Changes to a minibinder against a GntR family regulator

The starting design was a 74-residue minibinder set against a GntR family transcriptional regulator from Thermotogaceae. All structures and effects on binding were computed, and none was measured.

Target: MLDRNSPIPLYVQLRELIKEKILKGEWKEGEKIPGEYDLMEQYQVSRATVREAIEGLIKEGLLVRKHGYGTFVRKLRPSLGFEPLISLSYALETFGMVSHNVVLECGFISPNQELLKQAKWKDLEKVYFVKRLRFVDDIPIAVESSYFLPEIGQLLYHRNLQGSIAKILIEEVQLEVKKVEQVLLPRLATDEERKLMNLPTTTQVIEMQRWIYAEGFNKVVYYLNLSMRDDLSQLKR

Starting design: SKAYRFEAYNPKEALEQLKEAKESGNPDFKPVVLGLLSQVYKSLIAQGDEDDEDDLEIFEEWKEIREEFEEEFF

Modelled complex:
Amino acid sequence: MLDRNSPIPLYVQLRELIKEKILKGEWKEGEKIPGEYDLMEQYQVSRATVREAIEGLIKEGLLVRKHGYGTFVRKLRPSLGFEPLISLSYALETFGMVSHNVVLECGFISPNQELLKQAKWKDLEKVYFVKRLRFVDDIPIAVESSYFLPEIGQLLYHRNLQGSIAKILIEEVQLEVKKVEQVLLPRLATDEERKLMNLPTTTQVIEMQRWIYAEGFNKVVYYLNLSMRDDLSQLKR
Amino acid sequence: SKAYRFEAYNPKEALEQLKEAKESGNPDFKPVVLGLLSQVYKSLIAQGDEDDEDDLEIFEEWKEIREEFEEEFF
């Protein structure tokens, strides 16, 4: 059950146990989960531990809080299975690493021909651009450039973009993902990437490119270009 | 140092291609591939659209991936 001798924090362990119950169907879609007091008693943990675990699952889109009525398993939608393929942060957070993002730049831009080609767009006058620096345990690990169709950008520009953009796309935009394409390739970091992530001058990065397709659109809705440092093992202690 | 590419119309296709990427042994991709595998397994478990034997196998494979990731980063 919970392992108090593990280096993994109790709130992470509890979050994963609750997630496993949801994923295995022990609590059905739309079902109310036990309250905070009941979870404290069942797992012998503090209220803070329970709250942190629950807030994490709400942020992941597995639970929803209905003020005054409790916490419920969110009803599944077809595109929830694709969220891990459009966001990296879930993998890192699963293992207890504290991740956060800083928005470096965002806004509507006029794409040049190189961007149009990279994003597999033929003809597009505007795109919505979000550039973020991603951190794990206060170490910059990735530079992310995200490009969206303008109609998607109209739904994003006024929102908090430091959190999960994938969650916004699935839950609020209700994007039904149809297909994901991805390329991973190693390359040398650019000068900007080295400065942003504080890397040595000869550091390699892993570039991840993703093209997301959705129902109701006949072109890529979201092009992601993310450069991640390849020395993540030094995050171990 | 070759690029790795995949295309998926559902998470199960992504799973199979990510397993192939992990087995190819390119160490440059291992952390990213393990992270993506872990999340795709969780997504498949959440959908619950396979029989009981398939669900148990998917769950056991996910546990193995989780343990391998912990060995790499913890």
């Amino acid at each position: 059950m919970l392992d108090r001798n593990s280096p993994i924090p109790l709130y992470v362990q509890l979050r994963e146990l609750i997630k496993e119950k949801i994923l295995k169907g022990e609590w059905k879609e739309g079902e109310k989960i036990p309250g905070e007091y009941d979870l404290m008693e069942q797992y012998q943990v503090s209220r803070a531990t329970v709250r942190e675990a629950i807030e994490g699952l709400i942020k992941e889109g597995l639970l929803v809080r209905k003020h005054g009525y409790g916490t419920f398993v969110r009803k599944l939608r077809p595109s929830l299975g694709f969220e891990p393929l459009i966001s990296l942060s879930y993998a890192l957070e699963t293992f207890g690493m504290v991740s956060h993002n800083v928005v470096l730049e965002c806004g509507f831009i006029s794409p040049n021909q190189e961007l149009l080609k990279q994003a597999k767009w033929k003809d597009l006058e505007k795109v919505y651009f979000v550039k973020r620096l991603r951190f794990v345990d206060d170490i910059p690990i990735a530079v992310e450039s995200s490009y969206f169709l303008p109609e998607i950008g109209q739904l994003l520009y006024h929102r908090n973009l430091q959190g999960s953009i994938a969650k916004i796309l699935i839950e609020e935009v209700q994007l039904e993902v149809k297909k994901v394409e991805q390329v991973l390739l190693p390359r040398l970091a650019t000068d900007e990437e080295r400065k942003l992530m504080n890397l040595p001058t000869t550091t390699q990065v892993i570039e991840m490119q993703r093209w997301i397709y959705a129902e109701g659109f006949n072109k890529v809705v979201y092009y992601l270009n993310l450069s991640m440092r390849d020395d993540l093992s030094q995050l171990k202690r | 140092s070759k690029a790795y590419r995949f295309e998926a119309y559902n998470p199960k296709e992504a799973l199979e291609q990510l397993k192939e990427a992990k087995e190819s042994g390119n160490p440059d991709f291992k952390p990213v591939v393990l992270g993506l595998l872990s999340q795709v397994y969780k997504s498949l478990i959440a959908q619950g659209d396979e029989d009981d034997e398939d669900d148990l196998e998917i769950f056991e494979e996910w546990k193995e991936i989780r343990e391998e990731f912990e060995e790499e980063f913890f």

The binder's strand paired with a target strand, with Tyr4, Phe6 and Ala8 forming backbone hydrogen bonds to target Leu184, Gln182 and Val180. In its first helix, Pro11 rested on the target loop at Gly81 and Phe82. Its second helix ran from the hydrophobic surface around target Leu184 and Ile206 to target Pro84 and Thr94, and its third lay over target Phe95. Each design was compared with the best so far, called the template.

1. Changing Arg5 to Met and Ala46 to Trp made the design rank lower. Arg5 had lain against target Val183, while Ala46, in the second helix, had no lasting target contact. The variant could not be placed reliably on the target, and neither change could be singled out.

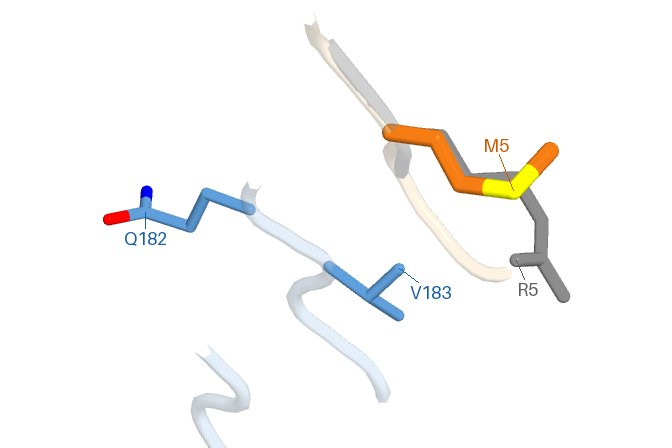
Arg5 to Met near target Gln182 and Val183, with the old side chain gray, the new one orange and target residues blue. Dashes in these pictures mark polar contacts in a single prediction; the description keeps to bonds found in a majority of the models.

2. With Pro11 changed to Val, the design ranked far lower. Proline had sat against target Gly81 and Phe82, and without it no dependable arrangement emerged. Its compact, rigid ring may have both fitted that loop and shaped the start of the first helix.

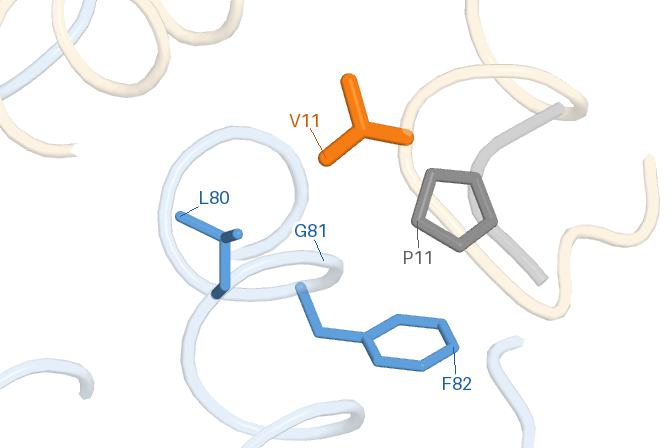
Pro11 to Val beside target Leu80, Gly81 and Phe82.

3. Glu7 to Leu and Ala8 to Gly together ranked far lower. The binder's placement became uncertain. Leucine could not keep Glu7's salt bridge to target Lys179, and glycine may have loosened the strand where it paired with target Val180; either could have contributed.

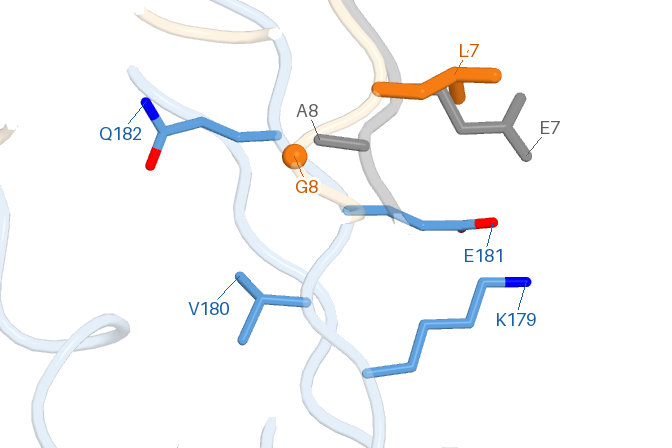
Glu7 to Leu and Ala8 to Gly along target Lys179 through Gln182.

4. Ala3 to Ser left the ranking essentially unchanged. In the loop before the strand, alanine had grazed target Val183, Leu184 and Leu185, whereas serine settled against Leu185. The closer contact brought no evident benefit, and the starting design remained the template.

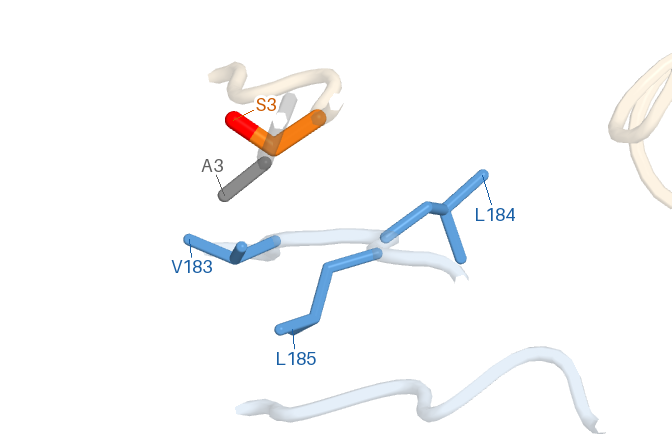
Ala3 to Ser near target Val183, Leu184 and Leu185.

5. The design carrying Tyr4 to Phe and Glu72 to Tyr ranked higher and became the template. Phe4 kept the backbone bond and packing with target Leu184, a nonpolar neighbour that may suit a ring without a hydroxyl. In the third helix, Tyr72 only brushed target Ser233 and Lys236, losing Glu72's backbone bond to the latter. Binder Glu50 gained a salt bridge to target Lys28, while Pro11 lost contact with target Phe82. The gain could not be assigned to either change.

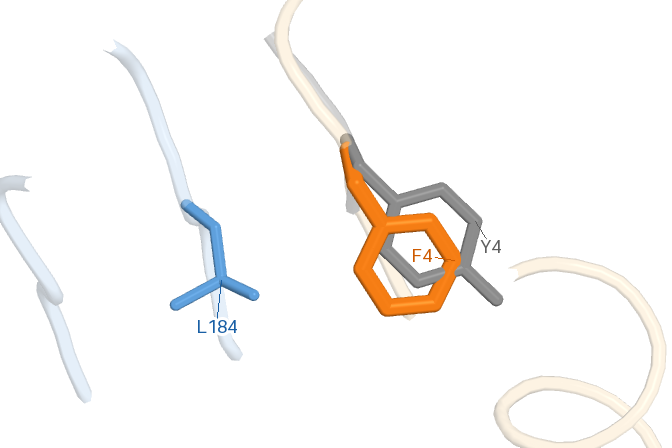
Tyr4 to Phe beside target Leu184.

6. Leu36 to Gln ranked higher and was carried forward. From the second helix, leucine had scarcely reached target Gln182 and Arg210, but glutamine hydrogen-bonded to Gln182, suggesting that an amide better suited this polar spot. Elsewhere, the binder's Glu50 salt bridge disappeared, and its Gln47, Phe59 and Phe74 met target Arg74, Tyr69 and Lys236, respectively.

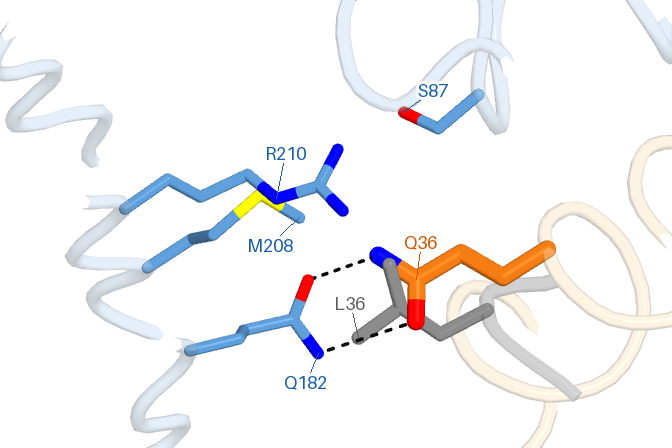
Leu36 to Gln among target Ser87, Gln182, Met208 and Arg210.

7. After Tyr9 was changed to Glu, the design ranked about level with the template, which stayed. Both residues leaned on target Lys179 from the loop after the strand, and the new negative charge formed no salt bridge. The binder's recently gained Gln47 and Phe59 contacts vanished at no apparent cost.

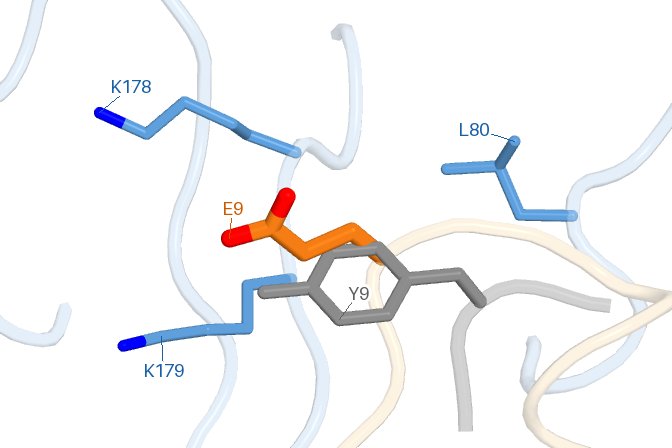
Tyr9 to Glu near target Leu80, Lys178 and Lys179.

8. Tyr72 to Glu with Phe73 to Leu made no real difference to the ranking, and neither was kept. Binder position 72 lost its contact with target Ser233. Leu73 still met target Leu92, but exchanged target Leu232 and Ser233 for Phe95. This end of the third helix seemed to tolerate alternative hydrophobic contacts.

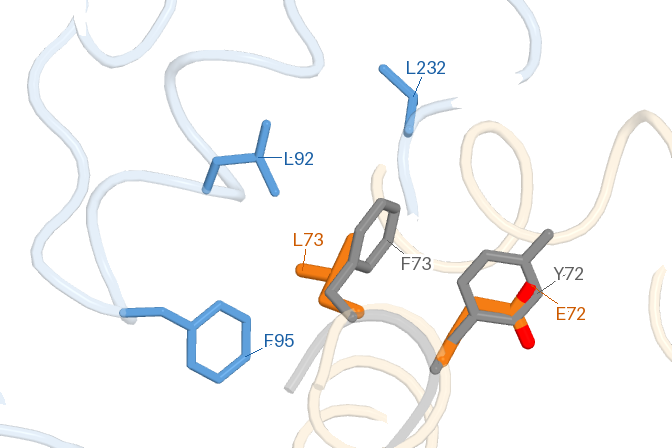
Tyr72 to Glu and Phe73 to Leu near target Leu92, Phe95 and Leu232, with the old binder overlaid on the new pose.

9. Phe6 to Gln and Asp49 to Glu ranked about the same, leaving the template in place. Gln6 kept the backbone pairing and packing with target Gln182 and added a hydrogen bond to it. In a binder loop, Glu49 lost Asp49's faint contact with target Val64. Other losses, including binder Arg66 against target Phe95, may have offset the added bond.

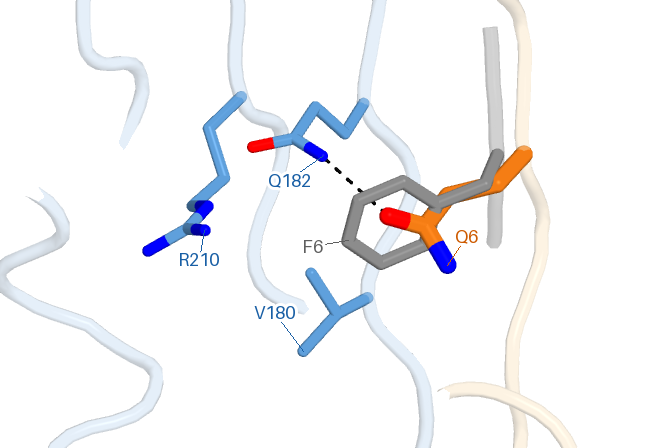
Phe6 to Gln near target Val180, Gln182 and Arg210.

10. Changing Glu7 to Tyr gave a lower-ranking design. Tyrosine still lay against target Glu181 and removed the closeness of like charges there, but gave up the packing and salt bridge with target Lys179. That attraction appeared to outweigh the repulsion, consistent with design 3.

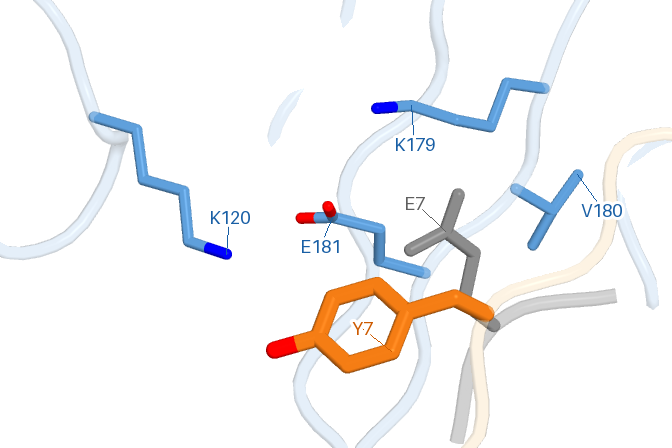
Glu7 to Tyr near target Lys120, Lys179, Val180 and Glu181.

11. Phe4 to Tyr, combined with Tyr72 to Arg, ranked lower. Tyr4 made the same contacts with target Leu184, while Arg72 lost target Ser233 and found no stable partner. Since design 8 had lost Tyr72 without penalty, the result hinted at a preference for Phe4, although neither position was changed alone.

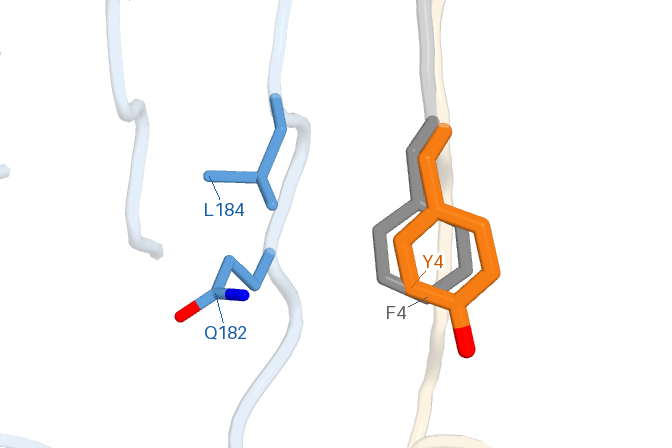
Phe4 to Tyr beside target Gln182 and Leu184.

12. With Phe6 to Leu and Phe29 to Leu, the design ranked higher and took over as the template. Leu6 kept its backbone bond to target Gln182 but lost the packing. Leu29, in the second helix, retained target Leu184, Leu185, Pro186 and Ile206. Its neighbours Asp28 and Val32 gained contacts with target Pro186 and Ile206, respectively. A smaller side chain may have let the helix settle closer, though the two changes were not separated.

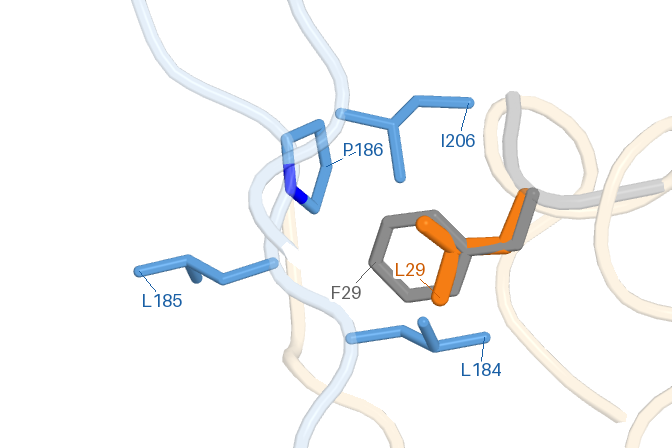
Phe29 to Leu near target Leu184, Pro186 and Ile206, with the old binder overlaid on the new pose.

13. Tyr9 to Asp and Phe73 to Leu ranked roughly level with the template and were not retained. Asp9 only skimmed target Lys179, where tyrosine had rested. Leu73 kept target Leu92 and traded target Leu88 and Leu232 for Phe95. Both positions again appeared tolerant.

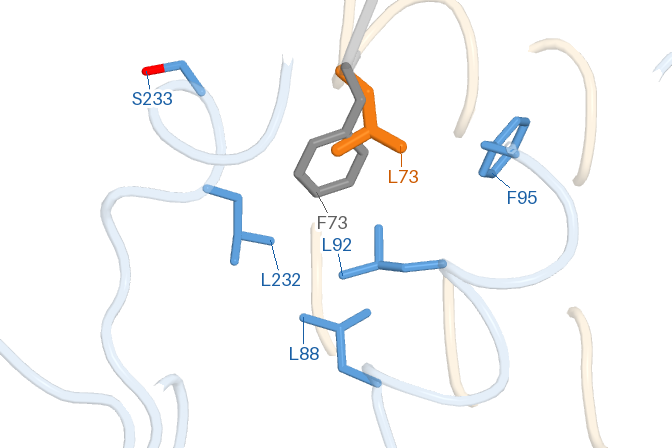
Phe73 to Leu among target Leu88, Leu92, Phe95 and Leu232.

14. The design with Pro11 to Thr and Ala14 to Ile ranked far lower. No trustworthy placement was found. In the template, Pro11 had touched target Gly81 and Phe82, while Ala14 had no persistent target contact. Losing proline was a plausible cause given design 2, but added bulk at binder position 14 could also have mattered.

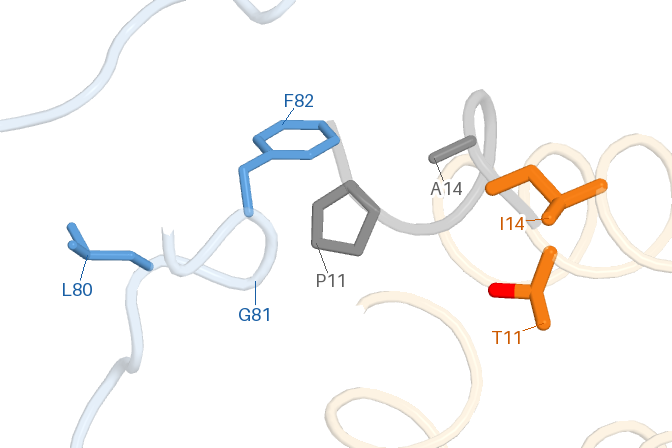
Pro11 to Thr and Ala14 to Ile near target Leu80, Gly81 and Phe82, with the variant overlaid on the earlier pose.

15. Gln39 to Ala ranked higher, giving a new template. Glutamine had by then made only glancing contact with target Ala91 and Thr94, whereas alanine nestled against both, and against target Pro84 and Phe95. The methyl group probably let the second helix approach more closely. In keeping with this, binder Ser38 reached target Phe95, Lys42 hydrogen-bonded to the backbone of target Thr94, and Leu44 met target Gly81, although the binder's Phe73 and Phe74 lost some packing.

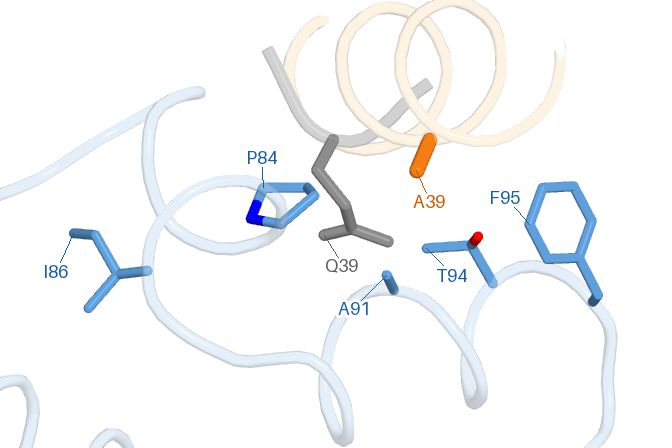
Gln39 to Ala among target Pro84, Ala91, Thr94 and Phe95.

16. Val40 to Leu did not appreciably move the ranking, so valine stayed. It had touched target Pro84 and Leu85 from the second helix, while leucine kept only Pro84. Binder Ser43 lost its hydrogen bond to target Glu83, and Leu29 gained contact with target Leu185. The longer side chain seemed tolerated without offering an advantage.

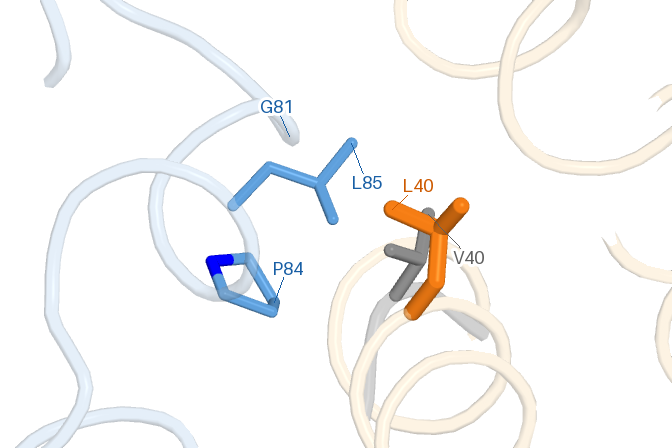
Val40 to Leu near target Gly81, Pro84 and Leu85.

17. When Leu29 was changed to Pro, the design ranked far lower. Proline kept target Ile206 but lost target Leu184 and Pro186, and farther along the helix, binder Ala39 and Lys42 lost their respective packing and hydrogen bond with target Thr94. Proline probably covered too little of the hydrophobic patch and may have distorted the helix.

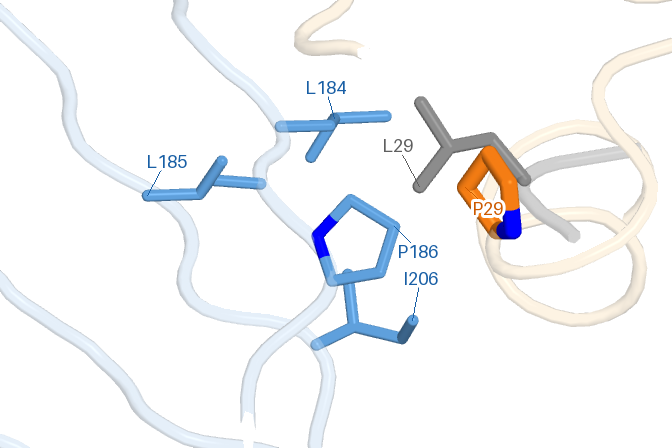
Leu29 to Pro near target Leu184, Leu185, Pro186 and Ile206.

Design 15 was the best overall, ranking far higher than the start, with a confidently predicted interface. It carried Tyr4 to Phe, Phe6 to Leu, Phe29 to Leu, Leu36 to Gln, Gln39 to Ala and Glu72 to Tyr.

Final design: SKAFRLEAYNPKEALEQLKEAKESGNPDLKPVVLGQLSAVYKSLIAQGDEDDEDDLEIFEEWKEIREEFEEYFF

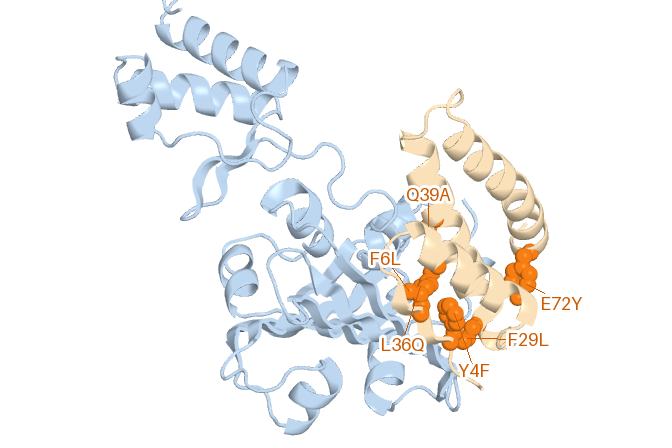
The final complex, with the target pale blue, the binder pale orange and side chains that differ from the start as orange spheres.

For this target, the predictions favored a binder strand paired through positions 4, 6 and 8 with target Leu184, Gln182 and Val180, with Glu7 facing target Lys179 and Pro11 on the neighbouring target loop. Along the second helix, they favored hydrophobic residues at 29 and 32 over target Leu184 and Ile206, an amide at 36 for target Gln182, and a small side chain at 39 against target Ala91 and Thr94. Phe4, Leu6 and Leu29 arrived only in paired changes, so their individual merit was less certain, while binder positions 3, 9, 40 and 73 appeared tolerant of the substitutions tried. The predictions argued against replacing Pro11, giving up the Glu7 salt bridge, or putting proline at binder position 29.